# Substitutions in a nanobody designed against 5-hydroxyisourate hydrolase

The target was 5-hydroxyisourate hydrolase from Actinomycetes, an enzyme of uric acid breakdown. The binder was a 123-residue nanobody, numbered sequentially along its chain. All structures and binding effects described here were predicted computationally, and none was measured.

Target sequence: MTDSLVDSPRLAAIAGPTTSLTTHILDLALGRPAVGVEIRLERHDPPDWSLVCTGVTGSDGRITTWSAPVGPGTYRLVADSGAYFEATSRPTFYPEITIQIRLESLPHYHVPILLSPYSYSTYLGS

Starting nanobody: QVKLEESGGGSVQAGGSLRLSCAASGHTSSVPYMGWFRQVPGKEREGVARISLYNGGTWYADSVRDRFTISQDNAKNTVYLQMNSLKLEDTAIYYCTLSYSASFRKETRFSVWGQGTQVTVSS

This is the structural model for those sequences.
Amino acid sequence: MTDSLVDSPRLAAIAGPTTSLTTHILDLALGRPAVGVEIRLERHDPPDWSLVCTGVTGSDGRITTWSAPVGPGTYRLVADSGAYFEATSRPTFYPEITIQIRLESLPHYHVPILLSPYSYSTYLGS
Amino acid sequence: QVKLEESGGGSVQAGGSLRLSCAASGHTSSVPYMGWFRQVPGKEREGVARISLYNGGTWYADSVRDRFTISQDNAKNTVYLQMNSLKLEDTAIYYCTLSYSASFRKETRFSVWGQGTQVTVSS
Repeated sequence: MTDSLVDSPRLAAIAGPTTSLTTHILDLALGRPAVGVEIRLERHDPPDWSLVCTGVTGSDGRITTWSAPVGPGTYRLVADSGAYFEATSRPTFYPEITIQIRLESLPHYHVPILLSPYSYSTYLGS
Repeated sequence: QVKLEESGGGSVQAGGSLRLSCAASGHTSSVPYMGWFRQVPGKEREGVARISLYNGGTWYADSVRDRFTISQDNAKNTVYLQMNSLKLEDTAIYYCTLSYSASFRKETRFSVWGQGTQVTVSS
């Protein structure tokens, strides 16, 4: 078994029902999953942001399970797009990408990211 | 579990060459990156070279560019670091890494590490 890919120092604050949060990064320039993108999941605990955990996209470009519970709240996904493009010898406008999201009453949220060196988009998927 | 077995370290005079090898075994499917870090005692580990196992793309630290070459063999479970024109400052412990993360300039916790092999360059 490999060592844990996720480390979160602050897990005690979530005490309610949980929801499922998944993400998928597609590299539009290559037409392939974006493999190996580190993503920090942070929760808004005003006035600050608290690290929930960090994940990395797998061979299918996905993070489907986080090592910490995810419940209702405001979060952000912070993806290390800079390291990803550097690993494939491509310049990029984006040293990182931050996507703030609101998780509410749905049992599941999917957040796809369509990524290119000089453009990205995201939307609420299913 | 993934295991990394490094070899090829040793002592060499400045200007000489060494070739490091790293054989990966265990559950290695879906791992996109292999590479090398080095550490001088008392300093942080620094990335040296990396190869993408999916498309062969390489990255090198500026201090070793044009002197070191990373490659993989046809079995795809072994990577090599050819180190030419070695300098005194290349003396370090060299660690093979196998990483799920694209991040390589600095140490990441999404990596498996070898035991390290000593490279010593003398004048």

The site on the target comprised strand residues R32, G36, E38 and T54 to V56, helical residues A83, Y84, E86 and A87, and loop residues V35 and S89. Each candidate was compared with the parent sequence, meaning the best design up to that point.

## The V35 to E38 segment and the adjacent helix

The predicted binding call for Y33F/S101Q was a large loss. In the parent, Y33 of CDR1 hydrogen-bonded to the backbone of target V35 and lay against target A87, while S101 of CDR3 hydrogen-bonded to target E38. The candidate could not be placed reliably on the target, and this comparison alone could not separate the two substitutions.

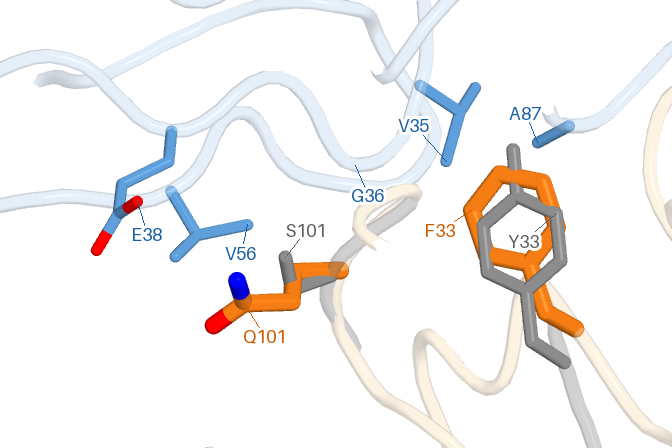
Y33F/S101Q near target V35, E38 and A87, with old side chains gray, new ones orange and target residues blue. Only one of the repeated predictions is pictured each time, with dashes for its possible hydrogen bonds; the text goes by what most predictions agree on, which may be fewer bonds.

When S101D was made alone, predicted binding went down sharply, and no dependable binding mode emerged. The serine hydroxyl could donate a hydrogen bond to target E38, whereas aspartate would probably set one negative charge against another.

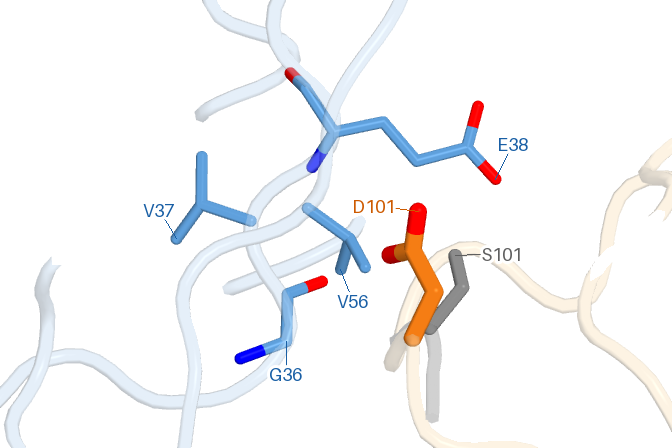
S101D laid onto the parent's pose, beside target G36, E38 and V56.

Under A102G, modelled affinity moved far downward. Binder A102 had shared a backbone-to-backbone hydrogen bond with target G36 and rested against target Y84, but the candidate had no trustworthy placement. Glycine can form the same bond, so the likelier causes were the missing methyl group and a more flexible loop.

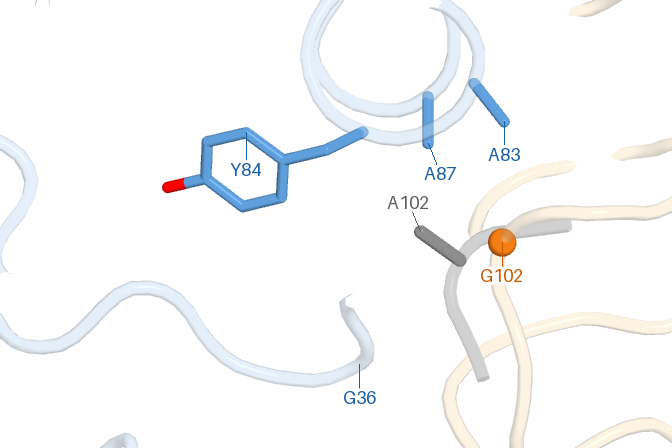
A102G among target G36, A83, Y84 and A87.

The predicted effect of Y33N/R50Y/S103D/R105V on binding was strongly negative. The parent's Y33 and R50 had both leaned on target A87, its S103 had grazed target E38 and A83, and its R105 had formed a salt bridge with target E86. Valine cannot make that bridge, and aspartate added acid near a glutamate, but with the complex left uncertain no single substitution could be blamed.

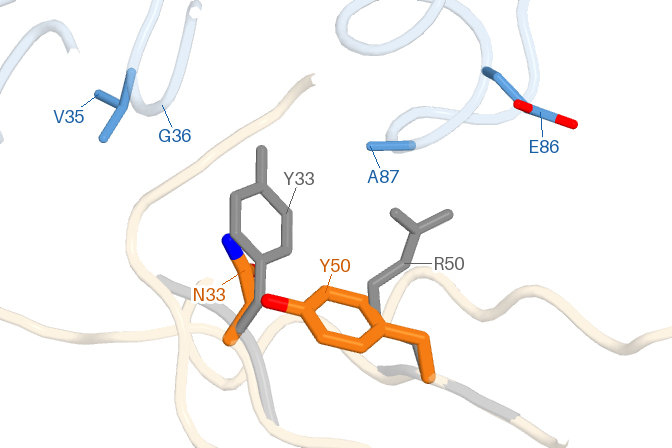
Y33N/R50Y from this candidate, laid onto the parent's pose near target V35, E86 and A87.

For S101R, the computed call was a loss. Arginine might in principle pair with target E38, yet the serine's hydrogen bond gave way to no well-defined arrangement. Complementary charge seemed insufficient, perhaps because the position had room only for a short side chain.

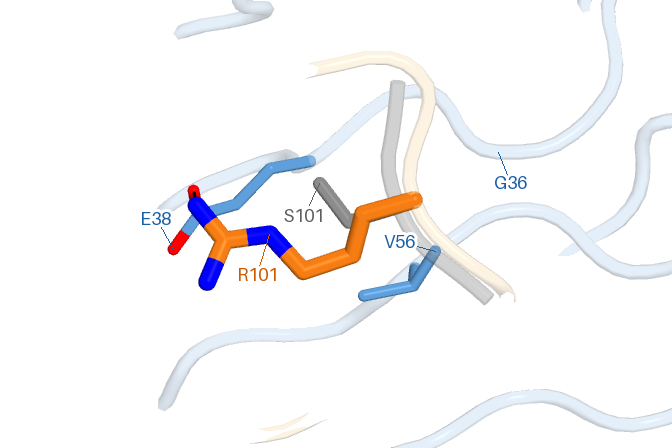
S101R beside target G36, E38 and V56.

## The flanks at target R32 and T54

With N55D in CDR2, predicted binding went up. The asparagine had only brushed target T88, whereas the aspartate lay against target R32 and formed a salt bridge with it. A side chain of nearly the same size thus supplied the charge that this arginine could use, which plausibly explained the gain. The candidate became the parent sequence.

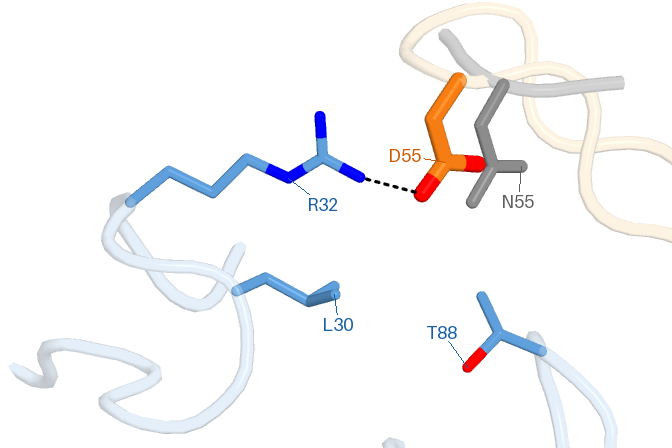
N55D with target L30, R32 and T88.

Under F110Y, modelled affinity hardly moved. Binder F110 had covered target E38, T54, G55 and V56. Tyrosine kept most of this packing and added hydrogen bonds to the target's T54 side chain and T54 and G55 backbone. These may only have repaid the cost of removing water from the hydroxyl, and the parent was retained.

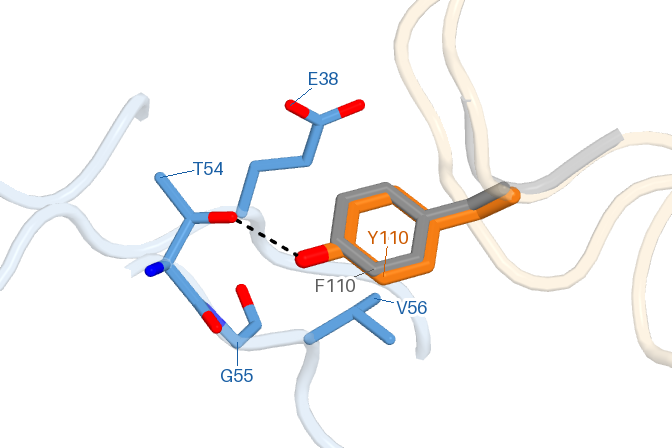
F110Y against target E38, T54, G55 and V56.

## CDR3 between target E38 and the helix

The predicted effect of S101R, now in the parent carrying N55D, was strongly negative. Once again, replacing the serine bonded to target E38 left the nanobody without a credible position. Glutamine, aspartate and arginine had now all appeared here in poorer candidates, which suggested a size restriction regardless of charge.

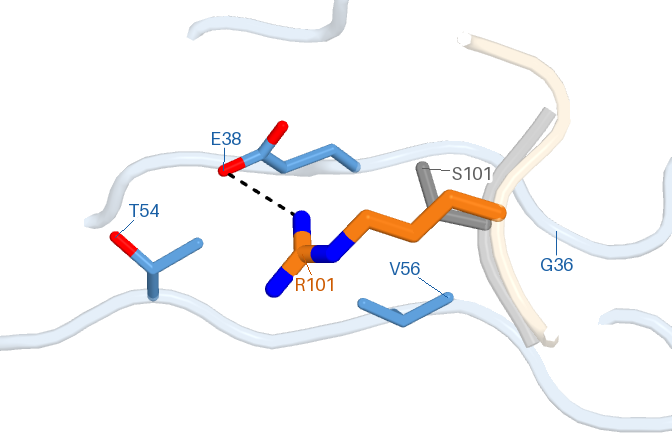
S101R in the N55D background, near target G36, E38, T54 and V56.

The computed call for P32L/A102H was a loss. Binder P32 had sat against target V35, which leucine only skimmed. Histidine kept the backbone bond to target G36, added one to the target V35 backbone, and contacted target A83, Y84 and A87. The nanobody shifted, and its S103 gained hydrogen bonds to target E38 and D80. However, the binder's Y33, D55 and R109 lost their bonds to target V35, R32 and T54, respectively. Local gains apparently came at the expense of the wider fit.

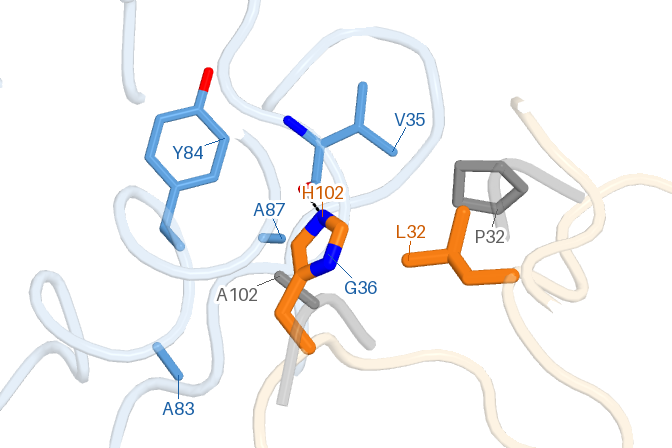
P32L/A102H near target V35, G36, A83, Y84 and A87.

When A102H/S103Y was introduced, predicted binding fell steeply and no convincing complex formed. The parent's A102 had bonded to target G36, and its S103 had lightly touched target E38 and A83. Two adjacent rings may have crowded a space previously occupied by small residues.

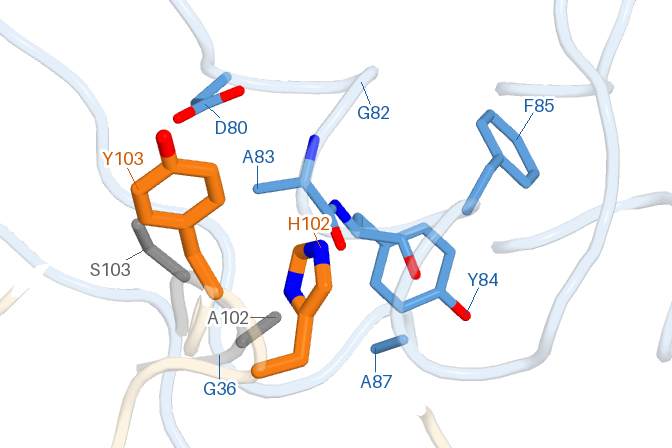
A102H/S103Y laid onto the parent's pose, near target G36, D80, A83, Y84 and A87.

## CDR1, CDR2 and CDR3 around target V35, A87 and T54

Under Y33K, modelled affinity moved far downward. The tyrosine had hydrogen-bonded to the target V35 backbone, while the lysine candidate had no reliable placement. A flexible, charged side chain was probably a poor replacement for an aromatic ring beside this largely nonpolar surface.

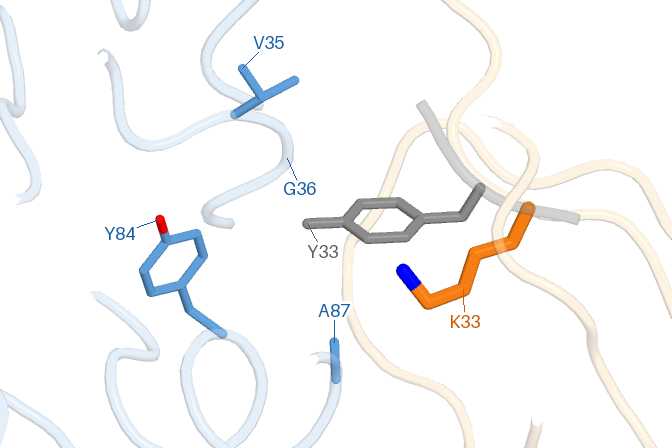
Y33K near target V35, G36, Y84 and A87.

The predicted effect of R50Q/Y54F was roughly neutral. Binder position 50 exchanged packing against target A87 for a hydrogen bond to its backbone. Binder Y54 had scarcely reached target R32 and P33, whereas phenylalanine settled against target V35 and S59. The binder's S103 and K106 also gained bonds to target D80, but its D55, T108 and R109 lost theirs to target R32, E38 and T54. The exchanges seemed to cancel, and the parent stood.

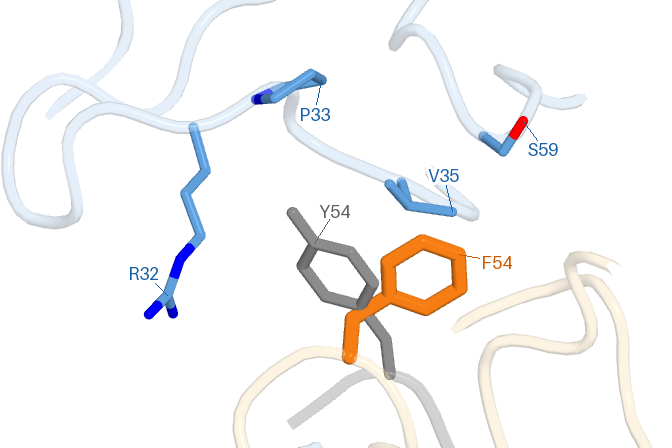
Y54F from this candidate, with target R32, P33, V35 and S59.

For Y33N/R105H, the computed call was a large loss, and the binding mode was unresolved. Asparagine removed the ring that had bonded to target V35, and histidine, shorter than arginine and mostly uncharged, was unlikely to preserve the salt bridge with target E86. Either could have been responsible.

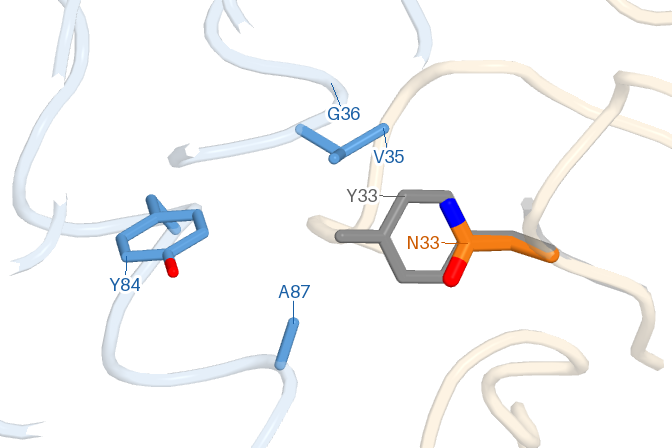
Y33N from this candidate, laid onto the parent's pose near target V35, G36, Y84 and A87.

With Y33F/Y54M, predicted binding went up. Phenylalanine gave up the hydrogen bond to target V35 and made only slight contact with target V35 and G36. Methionine replaced a marginal tyrosine contact with nonpolar packing against that same valine. Neither substitution could be credited alone, but the hydroxyl of binder Y33 was evidently dispensable here, which pointed to S101Q as the likelier liability in Y33F/S101Q. This candidate became the parent sequence.

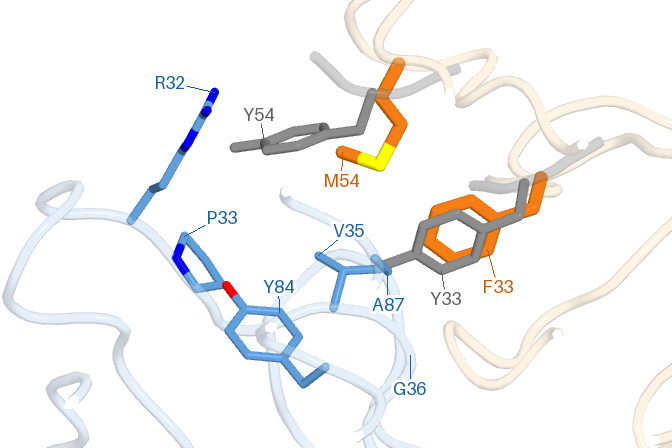
Y33F/Y54M with target R32, P33, V35, G36 and A87.

Under R50K/S103A/E107P/F110Y, modelled affinity moved upward. Lysine stayed against target A87 but lacked the backbone hydrogen bond that arginine made in this parent. Alanine, like serine, only grazed target E38 and A83, and binder position 107 had no persistent contact before or after. Tyrosine again hydrogen-bonded to target T54 and G55, though it had brought no clear gain alone. The contacts therefore did not explain the improvement, although proline may have stiffened CDR3. All four substitutions were kept.

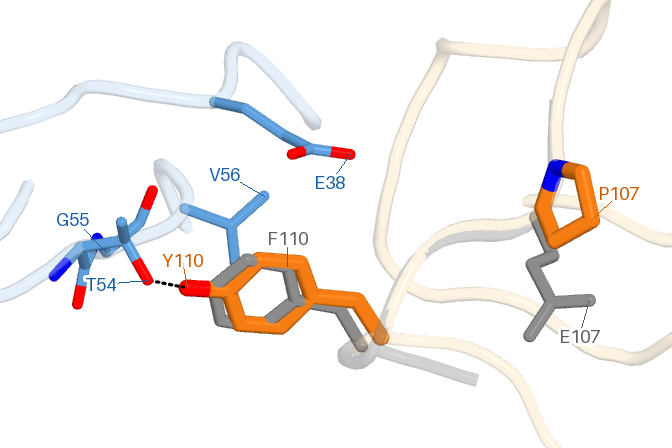
F110Y/E107P from this candidate, with target E38, T54, G55 and V56.

## What the target wants from a binder

The best design carried Y33F/R50K/Y54M/N55D/S103A/E107P/F110Y. It was predicted to bind far better than the starting nanobody, with moderate confidence in the modelled interface.

Final nanobody: QVKLEESGGGSVQAGGSLRLSCAASGHTSSVPFMGWFRQVPGKEREGVAKISLMDGGTWYADSVRDRFTISQDNAKNTVYLQMNSLKLEDTAIYYCTLSYSAAFRKPTRYSVWGQGTQVTVSS

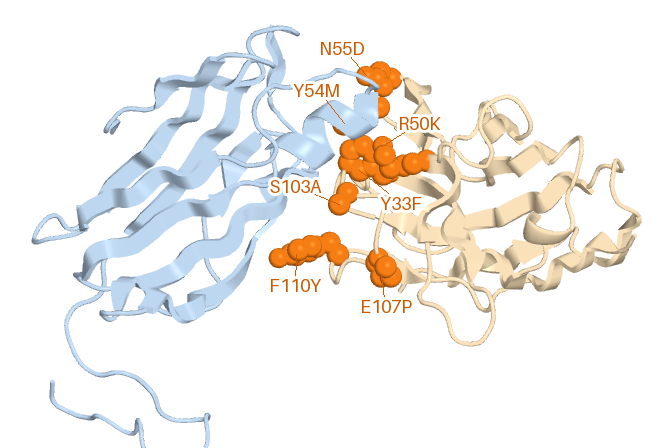
The final complex, with the target pale blue, the binder pale orange and side chains differing from the start as orange spheres.

The predictions favored a CDR3 with small residues at its center: S101 to hydrogen-bond with target E38, and A102 to pair with the target G36 backbone and touch Y84. Around them, binder R105 formed a salt bridge with target E86, binder W59 and F104 lay against the helix, and either phenylalanine or tyrosine at binder position 110 covered the target strand around G55.

Near target V35, the favored designs kept binder P32 and an aromatic ring at position 33, with methionine at 54 providing nonpolar contact. An acid at binder position 55, facing target R32, was the only substitution predicted to help on its own.

The predictions disfavored larger or charged residues at binder position 101, glycine at 102 and lysine at 33. Less certainly, because they came only in combinations, they argued against bulk at 102 and 103, asparagine at 33 and replacing R105. New contacts brought no predicted benefit when established ones were lost elsewhere.